# Designing a minibinder against an I36 peptidase inhibitor

Our target is a peptidase inhibitor of family I36, from Actinomycetes.

Target sequence: MLKRVLARALVTAAVAACGLNATASPAMAVGGCPSGKLCLYEGANFWWLKVYSGSTSACVYYWRNFSLEAIDSYVNYLPVSVRVYSRRDTYTYWYDGTISSGGFSSNTGGSFGYRGVTCTGNAKPDGVVYYR

Starting binder: MKRFRFGEGDDNLPFYPSDKEWALFEEISKLKRILKKQGYDDEDLLEKIDELEDEFFSMTEKSMKEEKKKRNQ

Predicted starting complex, target first:
Amino acid sequence: MLKRVLARALVTAAVAACGLNATASPAMAVGGCPSGKLCLYEGANFWWLKVYSGSTSACVYYWRNFSLEAIDSYVNYLPVSVRVYSRRDTYTYWYDGTISSGGFSSNTGGSFGYRGVTCTGNAKPDGVVYYR
Amino acid sequence: MKRFRFGEGDDNLPFYPSDKEWALFEEISKLKRILKKQGYDDEDLLEKIDELEDEFFSMTEKSMKEEKKKRNQ
């Protein structure tokens, strides 16, 4: 169930109100990703937002929990980097890469994080990670 | 179109679907691959995918609640 946070159709509130050097102006968000969130999309060009997370020390198991088989595009507005793992088998993973804070991609090529998980901070996936 | 379902990581546990859930998820995955090859503008295919995803989440919602209860023991 989504909250109706229609973000900023209106330039609103604080921004307009502070008129004077709007020190709190929101930036235009890549892919519509909210500030402070990791956003994972199905489809290139931020086509279908499937999952977002504000956690800086957790794993996001997006494959079956959110019906996202691979990360086709992404935005990382978290203040930390995000490690991406694709599934090797039930309890093992390949490390696919790390997304820097502020990083985004409009097209990962179709296999990034395939059936996988993202983790931040000291969180680790529920299995052994292999590096290629 | 309702392309949501979604969210914060609160429902974010490792989850291993049953064979039935898996079969439905594989069908959804096939349709999504077709959609990607055609470009993302086939509205009939999008609607079918949305219907099947609603069914998938309806099936898995119970399984996820049961898994959460077991982990809270």

Every structure and every effect on binding here is a computer prediction, with nothing measured.

## The first helix and its neighbours

Let's begin with W22S. In the starting design, this tryptophan on the binder's first helix rests against target W63 and R115. The predicted binding outlook is negative, so the start remains the current lead. The variant has no reliable placement on the target, perhaps because little serine gives up the ring's contacts and offers nothing in exchange.

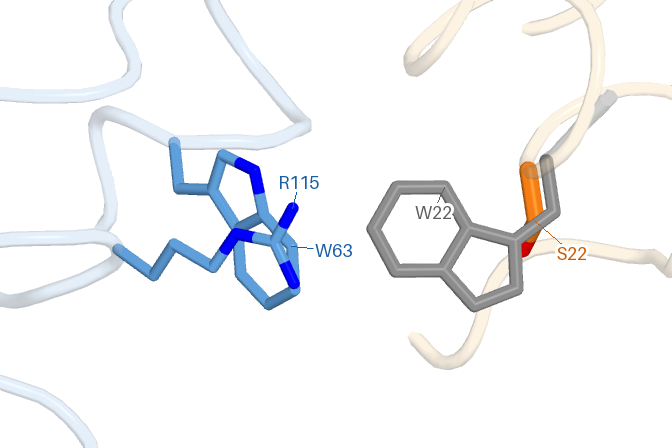
W22S near target W63 and R115, with the old side chain gray, the new one orange and the target's residues blue. These views use one predicted model apiece and draw its polar contacts as dashes; the text goes by what most predictions agree on, which may be fewer bonds.

Now take N12D, Y16D and F25L together. In the binder's loop, N12 touches target V60 and hydrogen-bonds to the Y61 backbone, while Y16 meets target T90, Y91 and D126. On the first helix, F25 covers target W63 and S67. Modelled binding probably improves, and this becomes the current lead. D12 has no steady partner, D16 forms a salt bridge with target R64, and L25 keeps the old contacts. The new charge pair may help, but we cannot separate the three mutations.

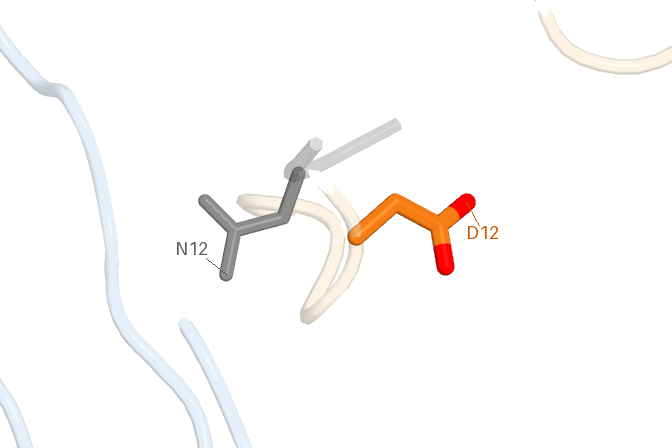
N12D, with no target residue near enough to draw.

Next comes K32E. This first-helix lysine pairs with target E42 and hydrogen-bonds to target S67, though it also sits near the target's positive K50. Predicted affinity falls far below the current lead's, and no convincing complex forms. Glutamate presumably repels E42, and it cannot donate those hydrogen bonds.

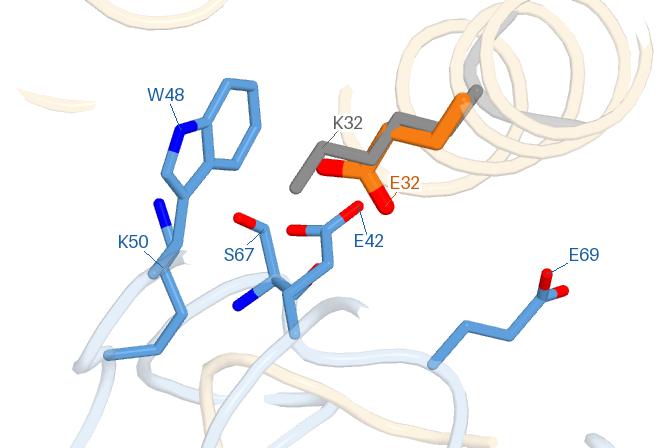
K32E among target E42, K50, S67 and E69.

What about E8D, D16R and E53R? The loop's E8 and D16 pair with target K37 and R64, respectively, and E53 on the second helix engages target K50 and S67. The computed outlook is strongly negative. The binder's position becomes uncertain, plausibly because both arginines face positive partners, although shortening E8 could matter too.

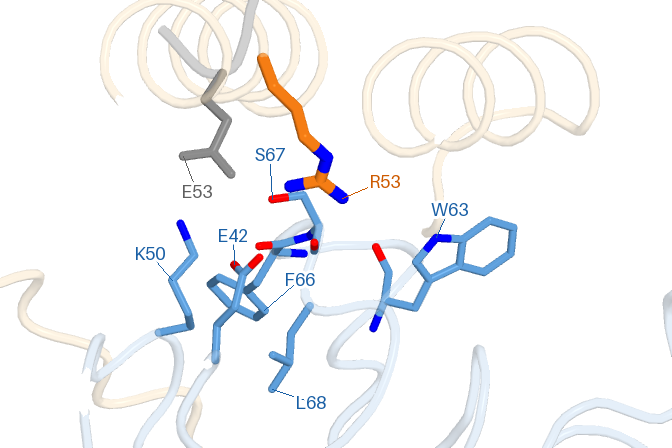
E53R with target E42, K50, F66 and S67.

L25Q puts an amide where the binder's leucine lies against target W63 and S67. Binding is expected to deteriorate sharply. We get no dependable pose, which suggests that the target's tryptophan needs a hydrophobic neighbour here.

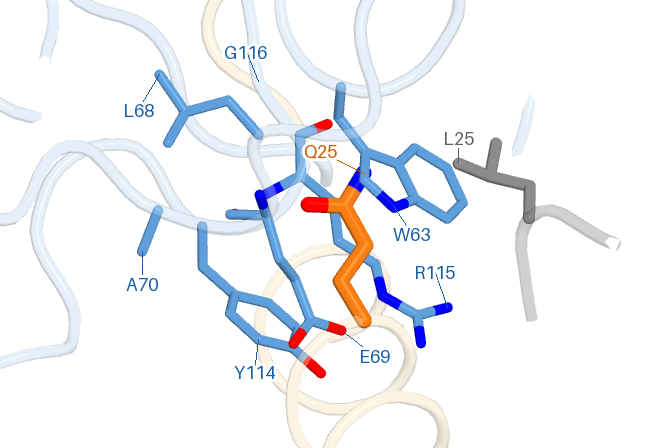
L25Q beside target W63, E69 and R115.

## Across both helices

Consider E26Y, K36R and L46F. On the first helix, E26 pairs with target R115 and K36 with target D72; on the second, L46 leans on target W48. Relative to the current lead, predicted affinity drops steeply. With no trustworthy complex to inspect, we can only suspect the lost charge at 26 or crowding by the larger side chains.

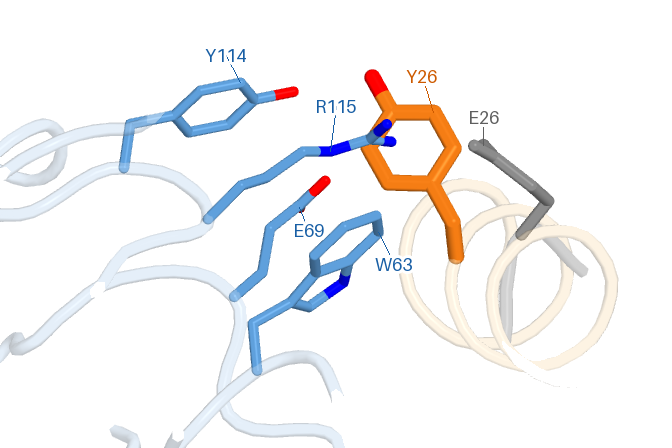
E26Y near target W63, E69 and R115.

Another variant combines E26D, I28S and F56I. Again E26 starts out paired with target R115; nearby I28 has no steady target contact, and F56 on the second helix touches target S67. The predicted outlook is very poor, and the docking is unresolved. Aspartate may fall short of its partner, or the other mutations may loosen the helices' packing.

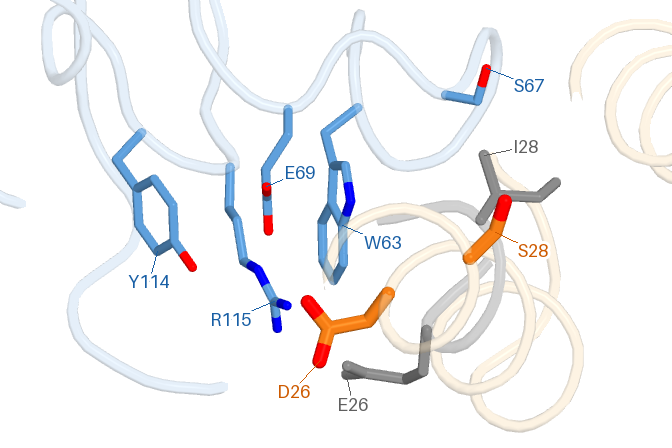
E26D and I28S with target W63, S67 and R115.

We return to the binder's W22, now touching only target W63, with W22E. In the prediction, binding improves, and we carry this mutation forward. Glutamate makes a salt bridge with target R115, while binder D16 gains one with target R87. So the ring appears dispensable if its replacement supplies a useful interaction, as serine does not.

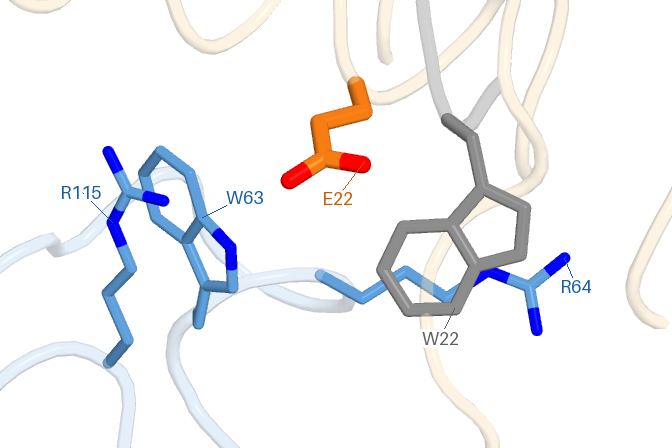
W22E beside target W63, R64 and R115.

Next door, E21S replaces a binder glutamate paired with target R64. Computed affinity falls far below the current lead's. No clear binding mode remains, and the likely reason is that serine has neither the reach nor the charge to hold that arginine.

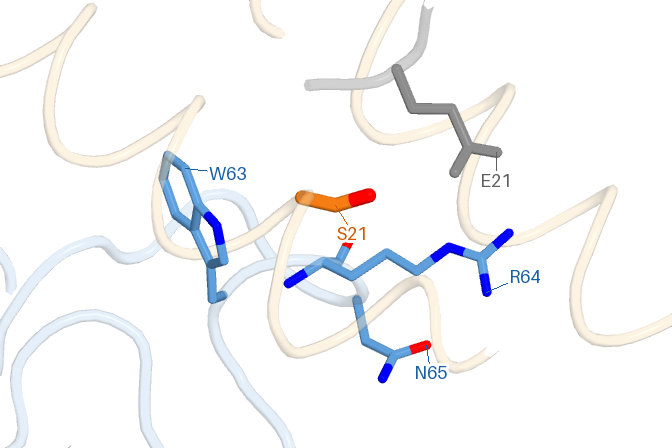
E21S near target W63, R64 and N65.

On the second helix, F57I changes a ring that nestles against target F66 and S67. The modelled outlook is strongly negative. The binder finds no secure seat; branched isoleucine, though hydrophobic, probably cannot reproduce the flat aromatic contact.

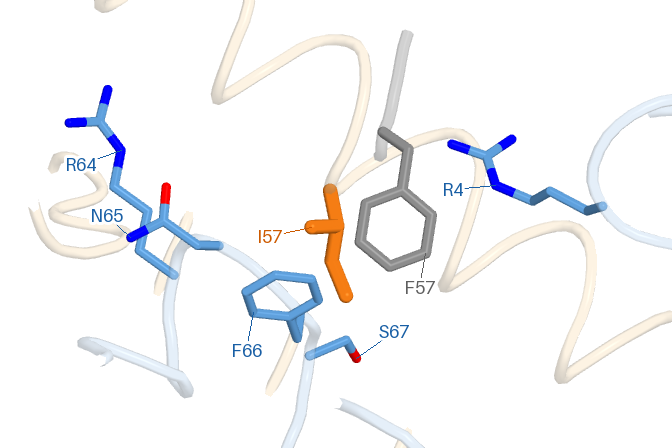
F57I alongside target N65, F66 and S67.

## The N-terminal loop and the target's strand

Now we combine R5E, P14L and L25W. In the loop, R5 just grazes target K50, and P14 contacts target Y61, Y91 and D126; L25 still covers target W63 and S67. Predicted binding probably improves, making this the current lead.

The pose shifts. E5 pairs with target K37 and lies against Y52, and binder F4 and F6 make backbone hydrogen bonds with that same tyrosine, as neighbouring strands do. L14 keeps target Y91, while W25 retains the leucine's partners and adds a hydrogen bond to target E69. Both loop and helix may contribute, but this variant cannot divide the credit.

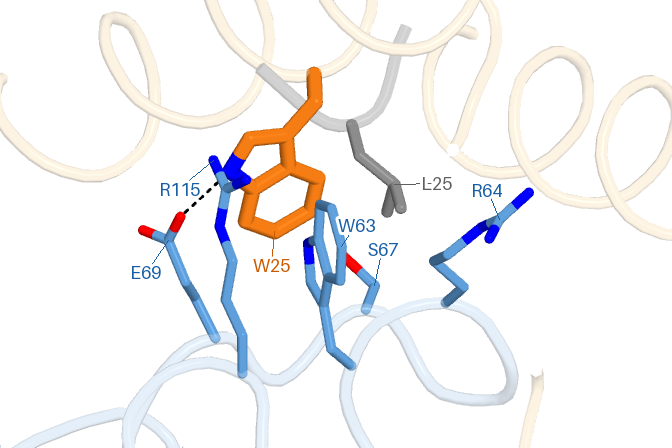
L25W with target W63, S67 and E69.

Staying in the loop, take K2Y, E5Y and L13E. K2 sits near the like charge of target K50, E5 holds target K37 and Y52, and L13 touches target Y61 and R64. Expected affinity falls sharply, leaving no credible arrangement. Losing the salt bridge or putting charge into a packed site could each be responsible.

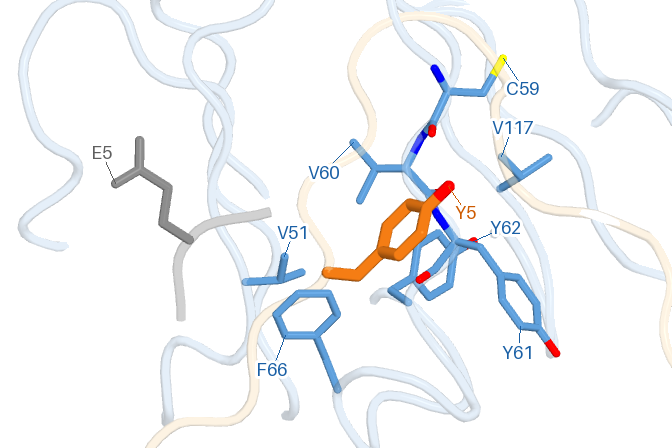
E5Y near target V51, V60, Y61 and F66.

What if E5P alone replaces the glutamate at target K37 and Y52? The predicted outlook is neutral, and the current lead stays. Proline sits against target Y52, and the backbones of binder P5 and G7 now bond to that residue as F4 lets go. This rearranged pairing may make up for the missing salt bridge.

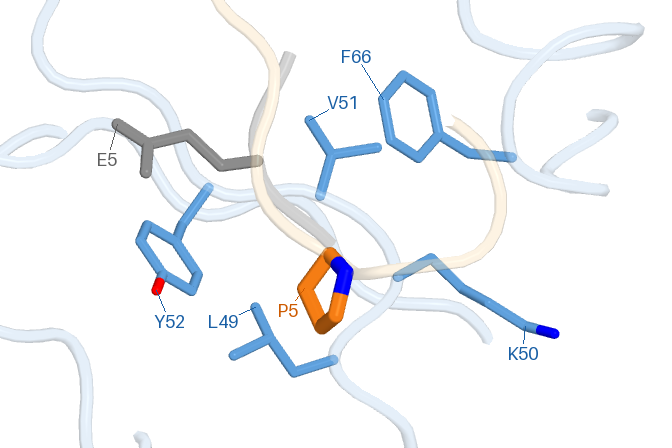
E5P beside target K50, V51 and Y52.

E5W swaps the same glutamate, with the same partners, for tryptophan. Binding is predicted to deteriorate badly, and the binder cannot be placed reliably. A bulky ring probably sacrifices the charge pair without encouraging the backbone arrangement we see with proline.

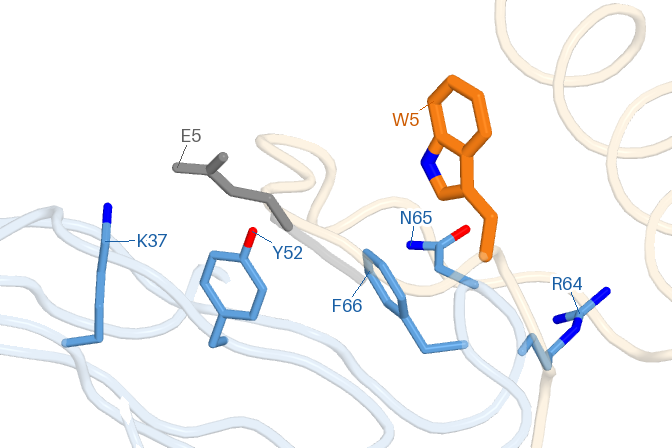
E5W with target K37, Y52 and F66.

## Between the first helix and the loop

K36D reverses the first-helix charge that pairs with target D72. Predicted affinity rises, and the variant becomes the current lead. Yet D36 has no steady target contact. Elsewhere, binder L14 gains target Y93, and binder F15 and T60 gain contacts with target R64. The local contacts don't explain this result.

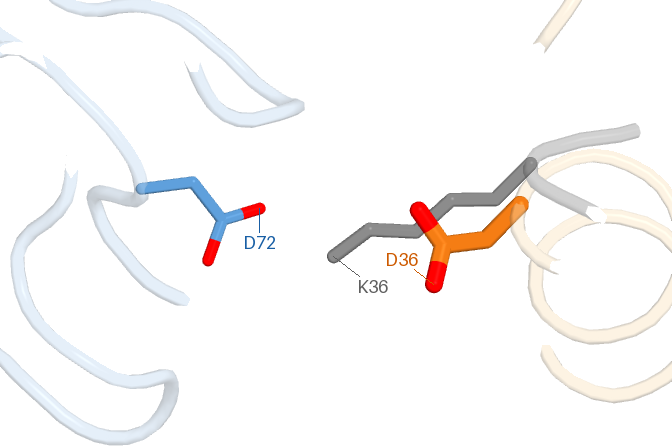
K36D and target D72.

In the loop, D11R changes an aspartate that only brushes target C59 and Y61. The computed outlook is neutral, so we keep D11. Arginine does form a salt bridge with target D126, but the cost of ordering a flexible side chain may cancel the benefit.

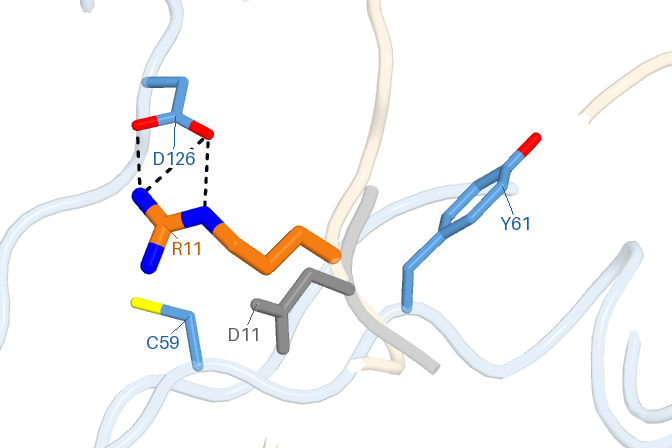
D11R near target C59, Y61 and D126.

W25L puts leucine back where the binder's tryptophan meets target W63, S67 and E69. Modelled binding deteriorates greatly. Leucine still reaches W63 and S67, but the E69 hydrogen bond disappears and the pose shifts. This single mutation argues that tryptophan matters here, probably through both its broad surface and its ring NH.

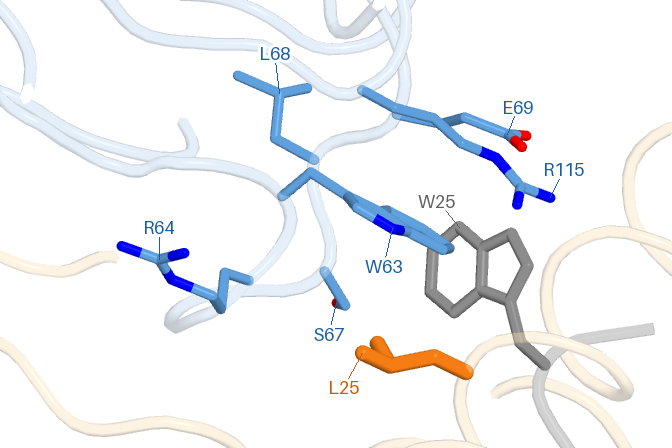
W25L among target W63, S67 and E69.

E5R restores the starting arginine in place of the glutamate that engages target K37 and Y52. Against the current lead, predicted affinity falls a long way. The pose changes, arginine merely skims target N65 and F66, and binder F4 and F6 lose their backbone bonds to target Y52. Repulsion from target K37 may be what dislodges the strand.

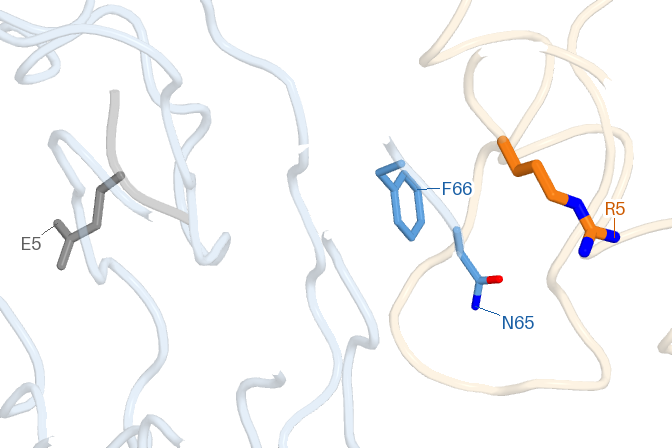
E5R beside target N65 and F66.

With D11P, we revisit the loop aspartate in light contact with target C59 and Y61. The predicted outlook is negative, so the current lead stands. Proline scarcely reaches Y61, and in a shifted pose binder F4 loses its packing against target Y52, while binder R3 and D10 leave target F66. Proline's rigidity may distort this stretch of loop.

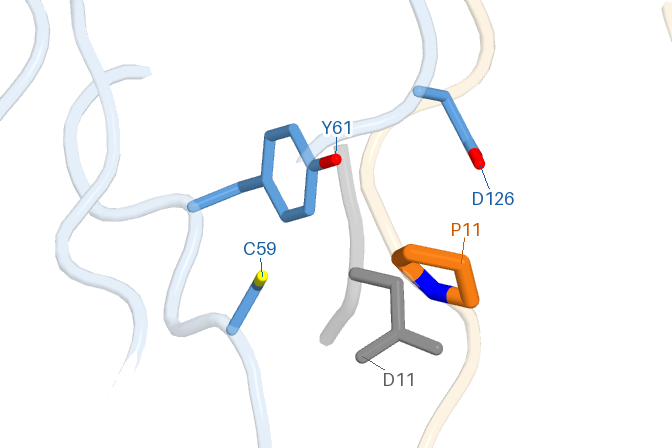
D11P with target C59, Y61 and D126.

## The whole interface

The best design carries R5E, N12D, P14L, Y16D, W22E, F25W and K36D. It is predicted to bind far better than the start, with a confidently modelled interface.

Final binder: MKRFEFGEGDDDLLFDPSDKEEALWEEISKLKRILDKQGYDDEDLLEKIDELEDEFFSMTEKSMKEEKKKRNQ

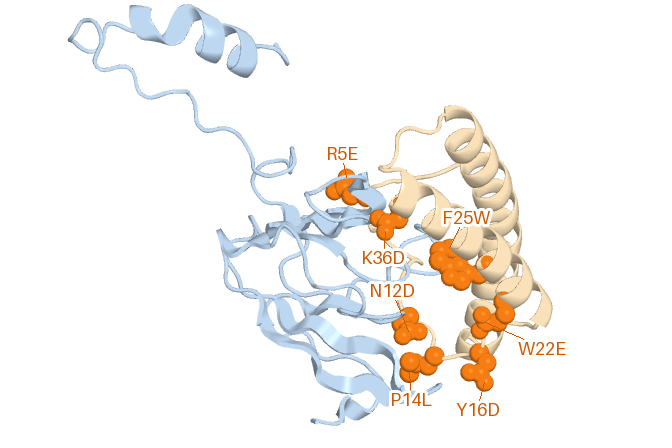
The final complex, with the target pale blue, the binder pale orange and side chains that differ from the start as orange spheres.

So what does this target want? The predictions favor aromatic side chains over its surface from W63 to E69: tryptophan at binder position 25 and phenylalanine at 57. Around them, they favor complementary charges, with binder E21 facing target R64, E22 facing target R115, and K32 facing target E42. Binder E53 against target K50 fits the pattern, as do the loop aspartates at 12 and 16, though we only see these changed in combinations.

The predictions also favor pairing the backbone of binder F4 and F6 with target Y52, with glutamate at position 5 reaching target K37; proline is tolerated there. They argue against arginine or a large ring at 5, proline at 11, serine at 21 or 22, leucine or glutamine at 25, an acid at 32, and isoleucine at 57. And binder positions 11 and 36 remind us that a salt bridge alone does not guarantee better predicted binding.